Scientist: The target is the bacterial toxin RelE: MHIIKPRTIREYERQHPDARASLEDWLIKVKAAKWDDISDVRQTFNRADPVVLQDGETVTVFNISGNKYRLITTVRYRKKKVFILMLLTHAEYSKETWKDQLCKPR

The starting minibinder is: SKAEERLVELLLRELRDLGMEIMDMDEDESERSIRRKLRRAKRLRRLVRRGLRRAEPEYRDRWKEALADAEDLIEYLEKEVEKAKEREANQ

This is the structural model for those sequences.
């Protein structure tokens, strides 16, 4: 898959040194992968979670450093592209305010 | 300050929205359309660079994230401009 925002991952590693090894592993596996659907994603990352936002957009959520962080992405399977949206702590993810940050206002 | 927080969060949202538009571009997206997105990414980078120069310590990481986002989108769009130029030259 082609990852559009690799500098953003490096910035997350700088901000969260305890996520560095897991983010580097994520990058290596995603760059080597050819995903056609969520089933293929789950073969690479079994805890990957597709979440449908209120505007109908689907994001794909990955666990980073166990359950400490959530990497919010969008995947375009046909185009083989992955776009990085945000890195959240578990607490930030559980509040679900990130959904409002990604959805367009009604 | 709250005003700084609101500004950096707005710019992060604008960069995410632009990224989603880029992800949805057609394979035959026109050079003109791609250049419009590139100009938007460059405007956002300029605003982010201005904000980073004045950033309060507690928001500096968010400004750095916004800068990384803008640089990634600009680089991607510059490559897409070159591809579109090649497609249109072969018409």
């Amino acid at each position: 898959m082609h990852i559009i925002k690799p500098r953003t991952i490096r910035e997350y590693e700088r901000q969260h040194p305890d996520a560095r090894a897991s983010l580097e592993d994520w990058l290596i596996k995603v760059k080597a992968a050819k995903w056609d659907d969520i089933s293929d994603v789950r073969q690479t990352f079994n805890r990957a979670d597709p979440v449908v936002l209120q505007d109908g957009e689907t994001v794909t959520v990955f666990n980073i450093s166990g359950n400490k962080y959530r990497l919010i992405t969008t995947v375009r399977y046909r185009k083989k592209k992955v776009f990085i949206l945000m890195l959240l702590t578990h607490a930030e993810y559980s509040k679900e305010t990130w959904k409002d940050q990604l959805c367009k206002p009604r | 300050s709250k005003a700084e927080e609101r500004l950096v969060e707005l710019l992060l949202r604008e960069l995410r929205d632009l990224g989603m538009e880029i992800m949805d571009m057609d394979e035959d997206e026109s050079e003109r359309s791609i250049r419009r997105k590139l100009r938007r990414a460059k405007r956002l980078r300029r605003l982010v660079r201005r904000g980073l120069r004045r950033a309060e310590p507690e928001y500096r990481d968010r400004w750095k994230e916004a800068l990384a986002d803008a640089e990634d989108l600009i680089e991607y769009l510059e490559k897409e401009v070159e591809k579109a130029k090649e497609r249109e030259a072969n018409q």

Colleague: All structures and binding outcomes here are computed, with no experiments behind them.

Scientist: Say whether p.Asp17Ala/p.Met20Arg/p.Met23Ala hurts or helps predicted binding. In the binder's first helix, Asp17 has no steady contact, Met20 rests on target Glu57, Thr74 and Phe83, and Met23 on target Ile4, Arg76 and Lys81 through Phe83.

Colleague: It helps, by prediction, and this candidate becomes the template. Arg20 forms salt bridges with target Asp55 and Glu57 and hydrogen-bonds to the target's Leu102 backbone. Ala23 still meets target Arg76 and Phe83, while Ala17 makes only glancing contact. A positive charge beside two acids plausibly helps, though the three substitutions share the credit.

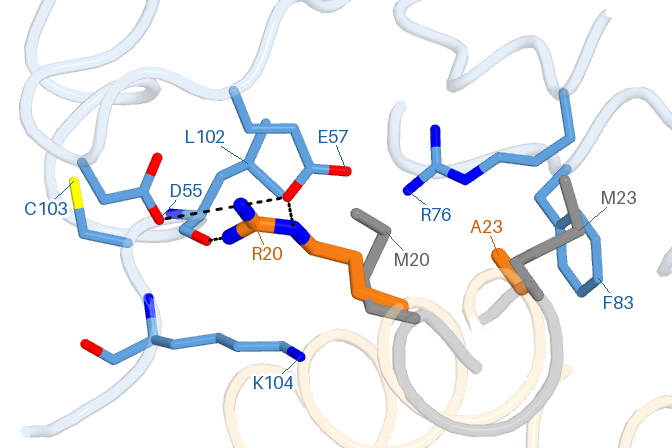
Substitutions p.Met20Arg/p.Met23Ala near target Asp55, Glu57, Arg76 and Phe83, with old side chains gray, new ones orange and target residues blue. Here and below, any dashes link polar atoms that lie close in one sampled model; the discussion ignores those that don't recur across predictions.

Scientist: True or false: p.Arg16Val/p.Met25Ala/p.Tyr76Lys is predicted to strengthen binding. Arg16 touches target Leu85, Met86 and Leu102, the backbone of loop residue Met25 bonds to target Lys79, and Tyr76, in the third helix, meets target Ile4 and Lys81.

Colleague: False; predicted binding gets much weaker, and no reliable complex emerges. Valine may be too short for that hydrophobic patch, and Lys76 could repel target Lys81, but both are guesses.

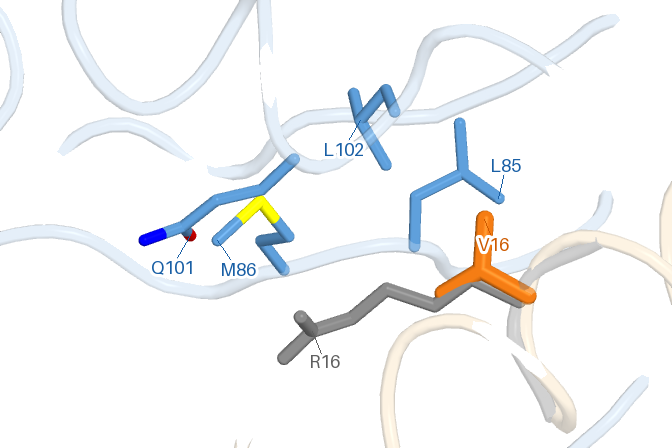
Substitution p.Arg16Val, overlaid on the template's pose, near target Leu85, Met86 and Leu102.

Scientist: Predict which way p.Arg20Ser/p.Glu21Ala/p.Ala23Phe/p.Leu73Phe shifts affinity. Arg20 and Ala23 sit as you described, Glu21 grazes target Lys104, and Leu73 leans on target Lys5.

Colleague: Downward; predicted affinity drops sharply, and the binder's placement is uncertain. Serine cannot make arginine's salt bridges, and the phenylalanines may crowd the interface.

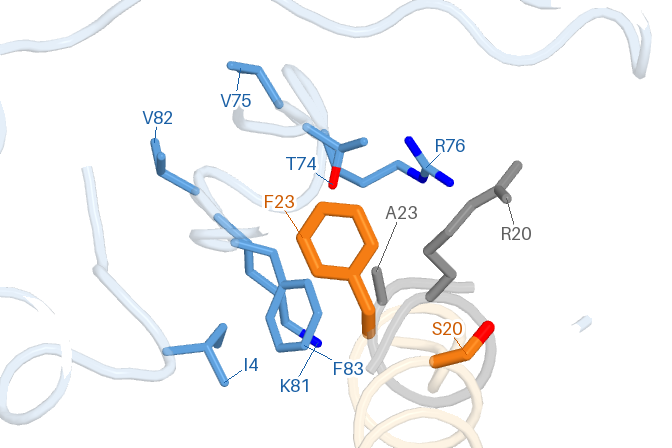
Substitutions p.Ala23Phe/p.Arg20Ser near target Ile4, Thr74, Arg76 and Phe83.

Scientist: Before I order p.Glu9Arg/p.Lys64Ala/p.Glu65Trp/p.Glu75Lys, is it expected to hurt binding? Glu9 brushes target Gln101. In the third helix, Lys64 lies on target Glu11 near Arg14, Glu65 hydrogen-bonds to target Tyr12, and Glu75 pairs with target Arg7.

Colleague: Yes, modelled binding suffers badly. Arg9 meets target Gln101 and Trp65 reaches target Thr8, Met86 and Leu87, but Ala64 keeps little contact. Lys75 turns attraction to target Arg7 into repulsion, which probably contributes.

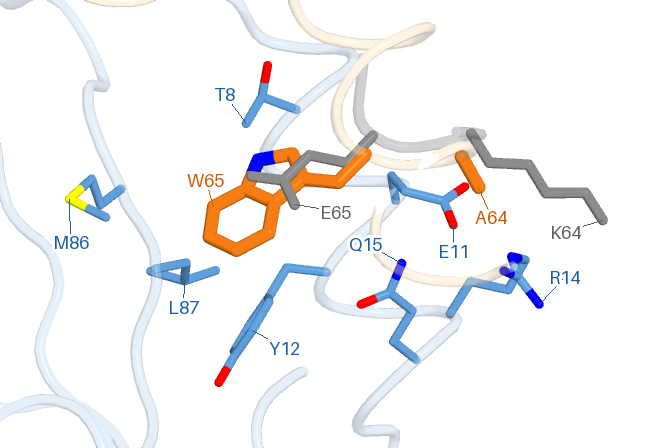
Substitutions p.Glu65Trp/p.Lys64Ala near target Thr8, Glu11, Tyr12 and Met86.

Scientist: Would dropping p.Ala23Val/p.Asp61Gln mean missing a better predicted binder? Ala23 sits against target Arg76 and Phe83. Asp61, in the third helix, pairs with target Arg14 and touches Gln15, though target Glu11 is close.

Colleague: No, drop it; predicted binding declines. Val23 keeps alanine's contacts, but the binder's Ile22 leaves target Phe83 as its Leu73 arrives there. Neutral Gln61 gives up the salt bridge. Either extra bulk or lost charge could be responsible.

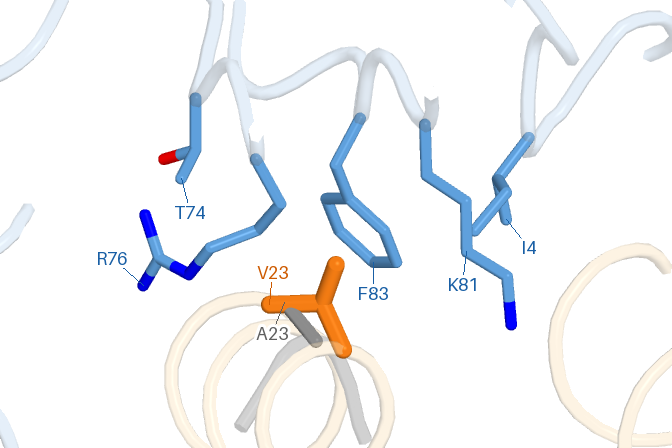
Substitution p.Ala23Val near target Ile4, Arg76 and Phe83.

Scientist: Does p.Arg20His/p.Asp72Gln/p.Glu80Tyr help or hurt? Arg20 bridges the target's two acids, and Glu80 skims target Lys81. Asp72 lies against target Lys5, pairs with Arg7, and hydrogen-bonds to the Arg7 and Thr8 backbone and to Thr8's side chain.

Colleague: It hurts greatly in the prediction. His20 turns to target Thr74 and Phe83, Gln72 keeps the hydrogen bonds without the charge, and Tyr80 remains peripheral. Losing salt bridges on both helices is the likely cost.

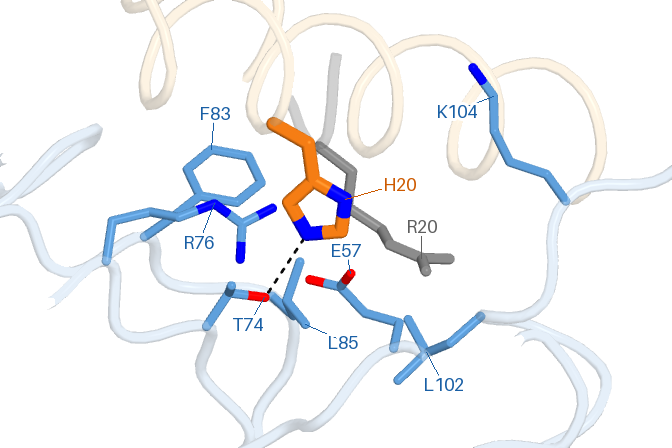
Substitution p.Arg20His near target Glu57, Thr74 and Phe83.

Scientist: True or false: p.Arg13Phe/p.Arg16Trp/p.Asp61Pro/p.Ala68Glu improves predicted binding. Arg13 skims the target's C-terminal tail, Arg16 lies on target Met86 and Leu102, Asp61 pairs with target Arg14, and Ala68 touches target Arg7.

Colleague: False; computed binding is far weaker, and the binder shifts. Phe13 packs along the tail and Trp16 covers target Leu85 and Met86, but Pro61 loses contact and Glu68 sits beside target Glu11. The added packing apparently cannot offset the lost salt bridge and the repulsion.

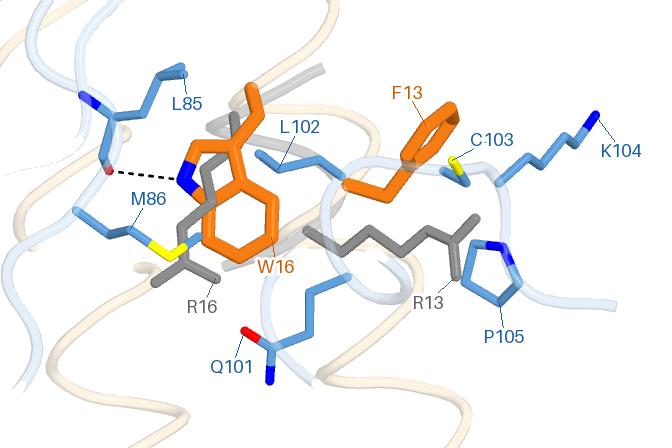
Substitutions p.Arg16Trp/p.Arg13Phe near target Leu85, Met86, Leu102 and Pro105.

Scientist: Which way does p.Glu21Gln/p.Asp61Asn/p.Glu71Asp/p.Asp72Thr move computed affinity? Glu21 grazes target Lys104, Asp61 pairs with target Arg14, Glu71 leans on target Arg7, and Asp72 bonds to target Arg7 and Thr8.

Colleague: Steeply downward, by prediction. Gln21 makes no steady contact, Asn61 holds target Arg14 by just a hydrogen bond, and Thr72 merely rests on target Ile4 and Lys5. Asp71 gains a salt bridge to target Arg7, but that seemingly cannot replace Asp72's network.

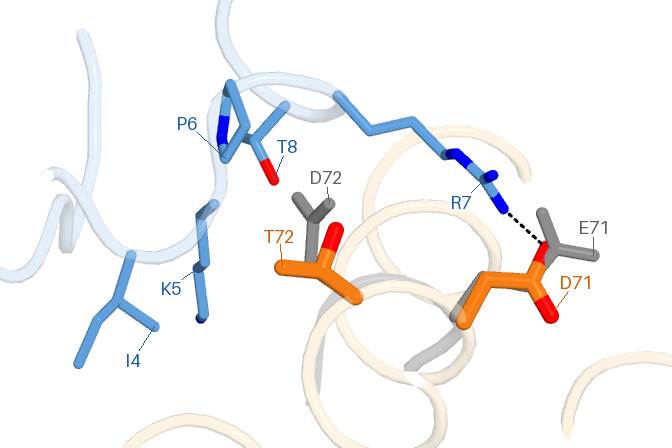
Substitutions p.Asp72Thr/p.Glu71Asp near target Ile4, Lys5, Arg7 and Thr8.

Scientist: Before p.Met25Pro/p.Lys64Arg/p.Asp69Ala/p.Asp72Arg goes on the order sheet, is it expected to harm binding? Met25's backbone bonds to target Lys79, Lys64 touches target Glu11, and Asp69 and Asp72 pair with target Lys5 and Arg7, respectively.

Colleague: Yes, predicted binding suffers severely, with no trustworthy docked structure. Removing two acids and adding arginine opposite the target's basic N-terminal stretch probably creates repulsion.

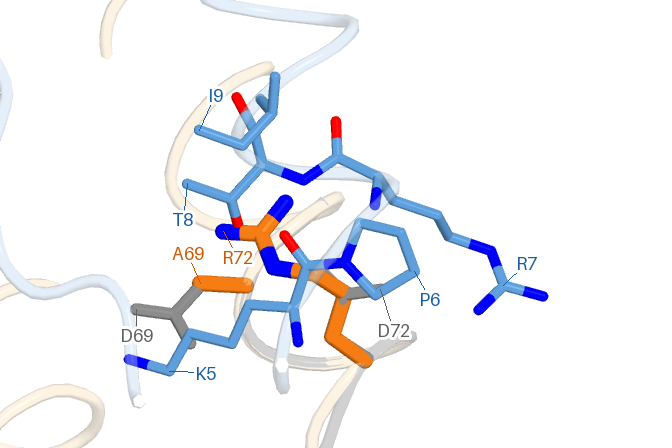
Substitutions p.Asp72Arg/p.Asp69Ala, overlaid on the template's pose, near target Lys5, Arg7 and Thr8.

Scientist: Would I miss a better predicted binder by skipping p.Glu9Asp/p.Lys64Phe? Glu9 hardly reaches target Gln101, and Lys64 lies on target Glu11, close to Arg14.

Colleague: Yes, keep it; it is predicted to bind better and becomes the template. Asp9 has no steady contact, while Phe64 packs against target Glu11. The ring may help by covering that surface without putting positive charge near target Arg14, although it never appears without Asp9.

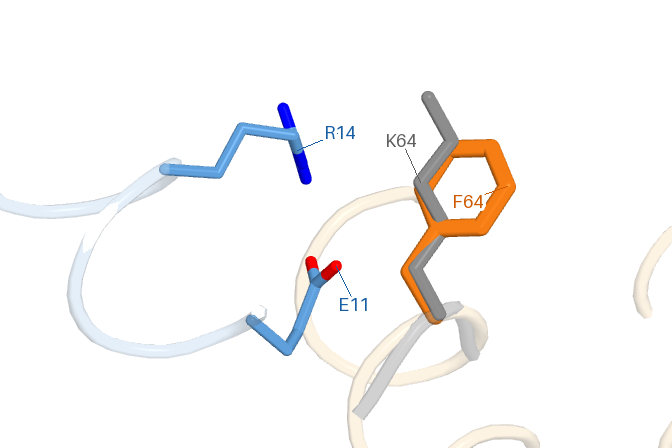
Substitution p.Lys64Phe near target Glu11 and Arg14.

Scientist: Say whether p.Glu14Asn/p.Arg16Tyr/p.Gly19Ser/p.Glu65Ile hurts or helps. Glu14 touches target Pro105, Arg16 meets target Leu85, Met86 and Leu102, Gly19 grazes target Phe83, and Glu65 hydrogen-bonds to target Tyr12.

Colleague: It helps in the model, so all four carry into the template. Asn14 loses contact, Tyr16 lies on target Met86, Gln101 and Leu102, and Ser19 hydrogen-bonds to target Lys5. Ile65 nestles among target Glu11, Tyr12 and Gln15. Better nonpolar packing on both helices could explain the gain, but no substitution is isolated.

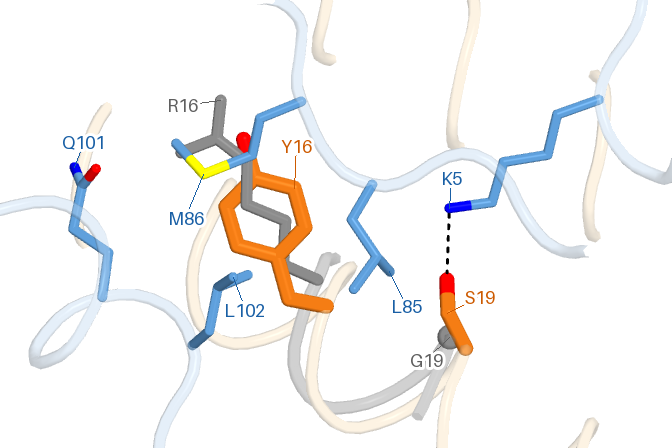
Substitutions p.Arg16Tyr/p.Gly19Ser near target Lys5, Met86, Gln101 and Leu102.

Scientist: True or false: p.Arg20Thr/p.Asp26Gln/p.Ala68Leu strengthens modelled binding. Arg20 holds target Asp55, Glu57 and Leu102, loop residue Asp26 brushes target Lys79, and Ala68 touches target Arg7.

Colleague: False; expected binding falls a long way. Thr20 still touches target Glu57 but makes none of arginine's bonds, the likeliest cause. Gln26 stays marginal, while Leu68 spreads to target Glu11 and the binder's Glu71 leaves target Arg7.

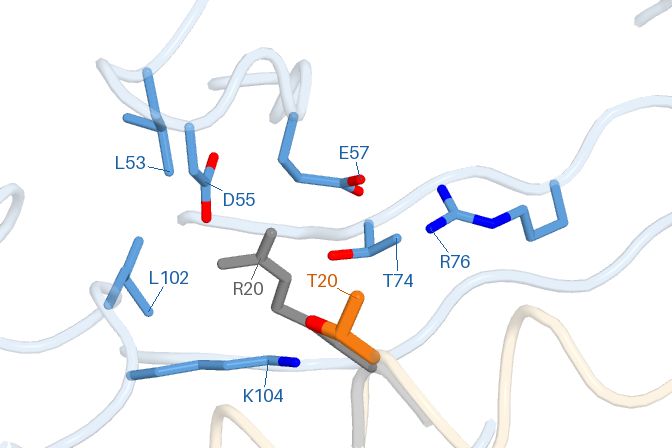
Substitution p.Arg20Thr near target Asp55, Glu57 and Leu102.

Scientist: Predict the direction for p.Asp61Thr/p.Ile65Glu. Asp61 pairs with target Arg14, and Ile65 packs against target Glu11, Tyr12 and Gln15.

Colleague: Downward; computed affinity drops a lot. Thr61 keeps target Gln15 but loses the salt bridge. Glu65 restores the hydrogen bond to target Tyr12 yet covers less surface. Both losses may matter.

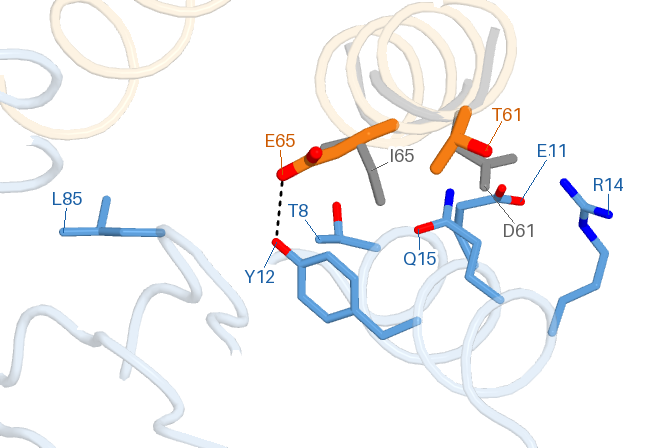
Substitutions p.Ile65Glu/p.Asp61Thr near target Glu11, Tyr12, Arg14 and Gln15.

Scientist: Before I order p.Arg20Pro/p.Asp24His, does it hurt modelled binding? Arg20 pairs with target Asp55 and Glu57, and Asp24 with target Arg76.

Colleague: Yes, predicted binding suffers, and the binder settles differently. Pro20 touches target Leu85 and Leu102, His24 meets target Glu57 and Thr74, and the binder's Tyr16 leaves target Met86 and Leu102. The salt bridges go, and proline may strain the helix.

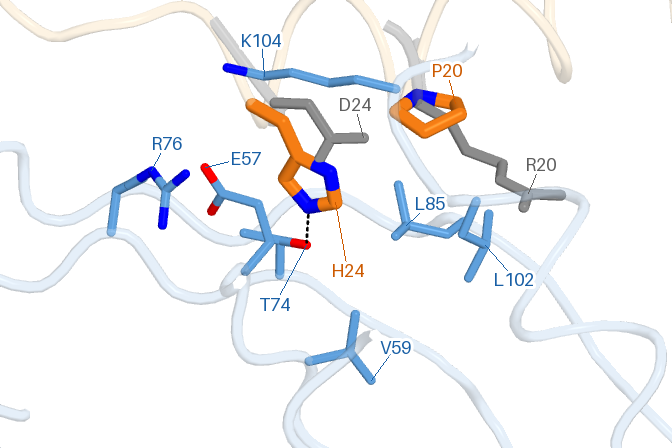
Substitutions p.Asp24His/p.Arg20Pro, with the template overlaid on the new pose, near target Glu57, Thr74, Arg76 and Leu85.

Scientist: I'm tempted to drop p.Phe64Leu/p.Asp72Asn. Would I miss a better predicted binder? Phe64 covers target Glu11, and Asp72 bonds to target Arg7 and Thr8.

Colleague: No; modelled binding declines steeply. Leu64 still touches target Glu11. Asn72 has nearly aspartate's shape but loses the salt bridge to target Arg7 and the bond to the target's Thr8 backbone. Charge probably matters here, though losing the ring may too.

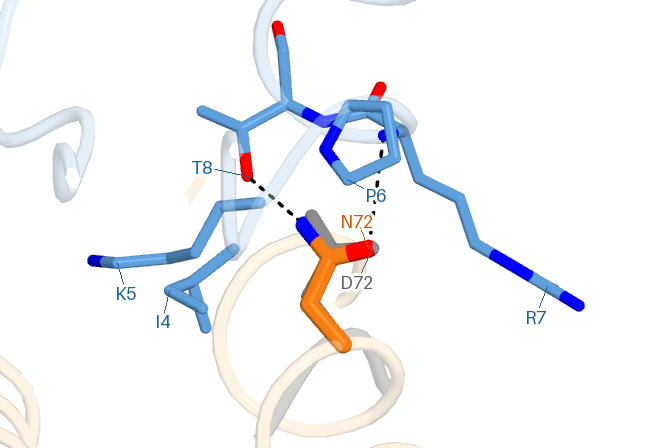
Substitution p.Asp72Asn near target Lys5, Arg7 and Thr8.

Scientist: Does p.Arg20Lys/p.Phe64Met/p.Ala68Leu/p.Asp72Glu help or hurt? Arg20 bridges both target acids, Phe64 covers target Glu11, and Ala68 and Asp72 meet target Arg7.

Colleague: It hurts considerably, by prediction. Lys20 pairs with target Asp55 but no longer Glu57, Met64 stays on target Glu11, and Leu68 trades target Arg7 for Glu11. Glu72 retains aspartate's bonds, so the contacts explain little of so large a drop. Preserving charge evidently isn't enough.

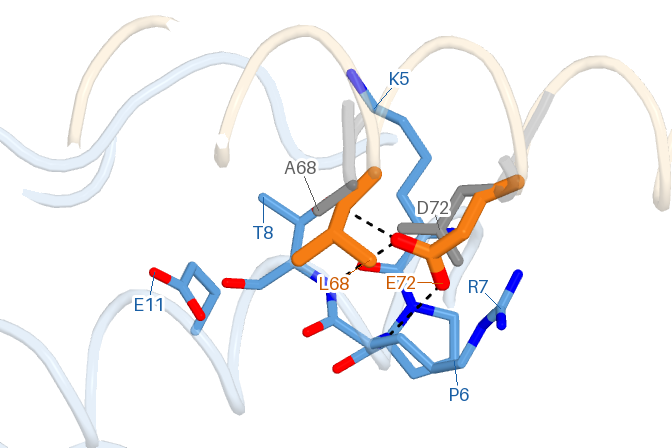
Substitutions p.Asp72Glu/p.Ala68Leu near target Lys5, Arg7, Thr8 and Glu11.

Scientist: True or false: p.Asp24Asn/p.Glu75Ser is predicted to improve binding. Asp24 pairs with target Arg76, and Glu75 with target Arg7.

Colleague: False; predicted binding is essentially unchanged, and the template stays. Asn24 hydrogen-bonds to target Glu57 and Arg76, and Ser75 to target Arg7. Those bonds, perhaps with a new salt bridge from the binder's Glu80 to target Lys81, seem to compensate.

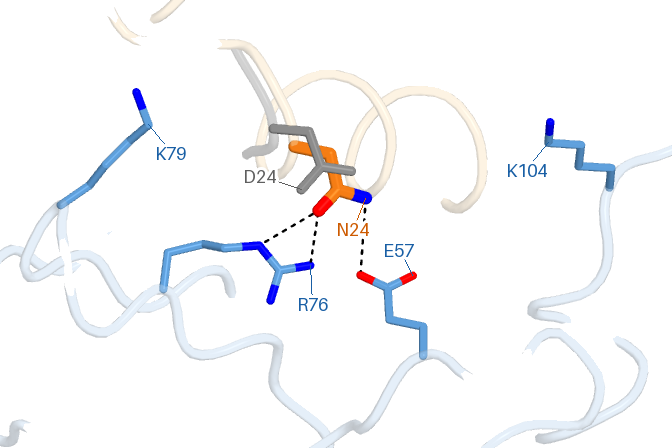
Substitution p.Asp24Asn near target Glu57, Arg76 and Lys79.

Scientist: Which way does p.Arg20Glu/p.Ile22Val/p.Met25Phe/p.Asp61Ala shift computed affinity? Arg20 holds the target's acids, Ile22 rests on target Phe83, Met25's backbone bonds to target Lys79, and Asp61 pairs with target Arg14.

Colleague: Downward; predicted affinity drops. Val22 and Phe25 keep those contacts. Glu20 finds target Arg76 but faces target Glu57's like charge, and Ala61 retains only a backbone bond to target Gln15. The charge changes are the likelier causes.

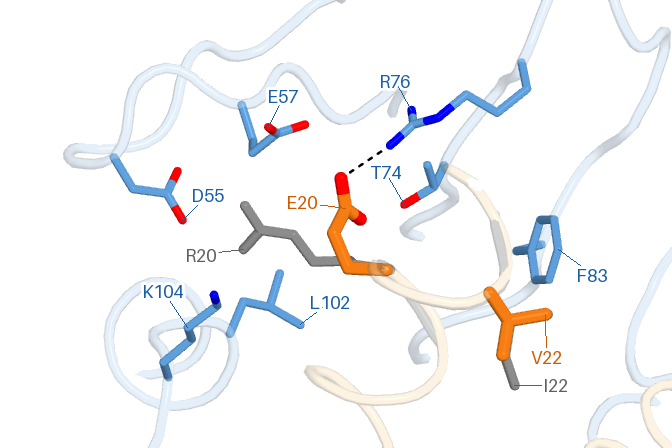
Substitutions p.Arg20Glu/p.Ile22Val near target Asp55, Glu57, Arg76 and Phe83.

Scientist: Before I order p.Asp24Lys/p.Glu71Ile/p.Asp72Gln, is it expected to hurt binding? Asp24 pairs with target Arg76, Glu71 leans on target Arg7, and Asp72 bonds to target Arg7 and Thr8.

Colleague: Yes, computed binding suffers. Lys24 switches its salt bridge to target Glu57, and Ile71 still touches target Arg7. Gln72 loses the Arg7 salt bridge and its bonds to target Thr8, which probably accounts for part of the decline.

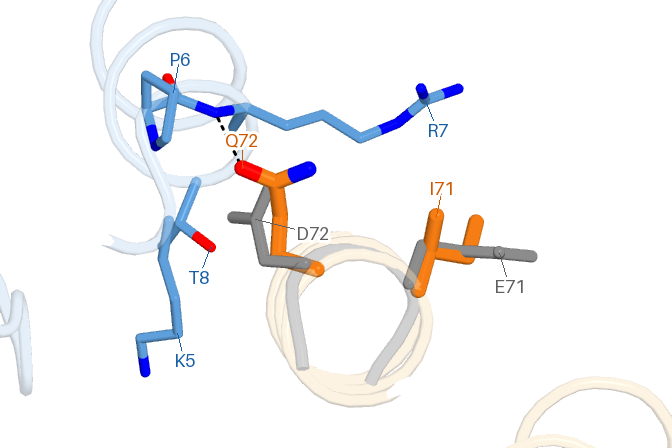
Substitutions p.Asp72Gln/p.Glu71Ile near target Lys5, Arg7 and Thr8.

Scientist: Which design comes out best overall?

Colleague: The template carrying p.Glu9Asp/p.Glu14Asn/p.Arg16Tyr/p.Asp17Ala/p.Gly19Ser/p.Met20Arg/p.Met23Ala/p.Lys64Phe/p.Glu65Ile. It is predicted to bind far better than the start, with a confidently modelled interface. Its sequence is: SKAEERLVDLLLRNLYALSREIADMDEDESERSIRRKLRRAKRLRRLVRRGLRRAEPEYRDRWFIALADAEDLIEYLEKEVEKAKEREANQ

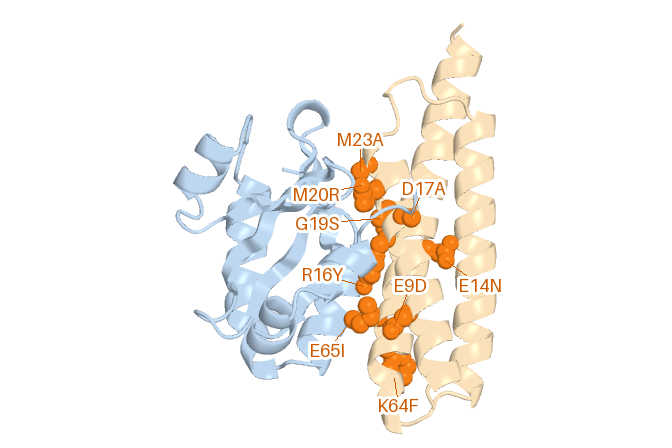
The final complex, with the target pale blue, the binder pale orange and side chains that differ from the start as orange spheres.

Scientist: So what does RelE want from a binder?

Colleague: The predictions favor two helices that combine matched charges with fitted packing. On the binder's first helix, that means Arg20 reaching target Asp55 and Glu57, Tyr16 over target Met86 and Leu102, Ser19 bonding to target Lys5, and small Ala23 beside Ile22 on target Phe83.

On the third helix, they favor acids facing the target's basic residues: Asp72 at target Arg7 and Thr8, Asp69 at target Lys5, and Asp61 at target Arg14. Between them, Phe64 and Ile65 pack against the target's helix around Glu11, and Ala68 stays small. Binder positions 24 and 75 tolerate neutral polar side chains, at least together.

They disfavor replacing the binder's Arg20, Asp61 or Asp72, even conservatively, enlarging its Ala23 or Ala68, and placing positive charge opposite target Arg7. Since every candidate combines substitutions, these preferences are inferences from recurring patterns.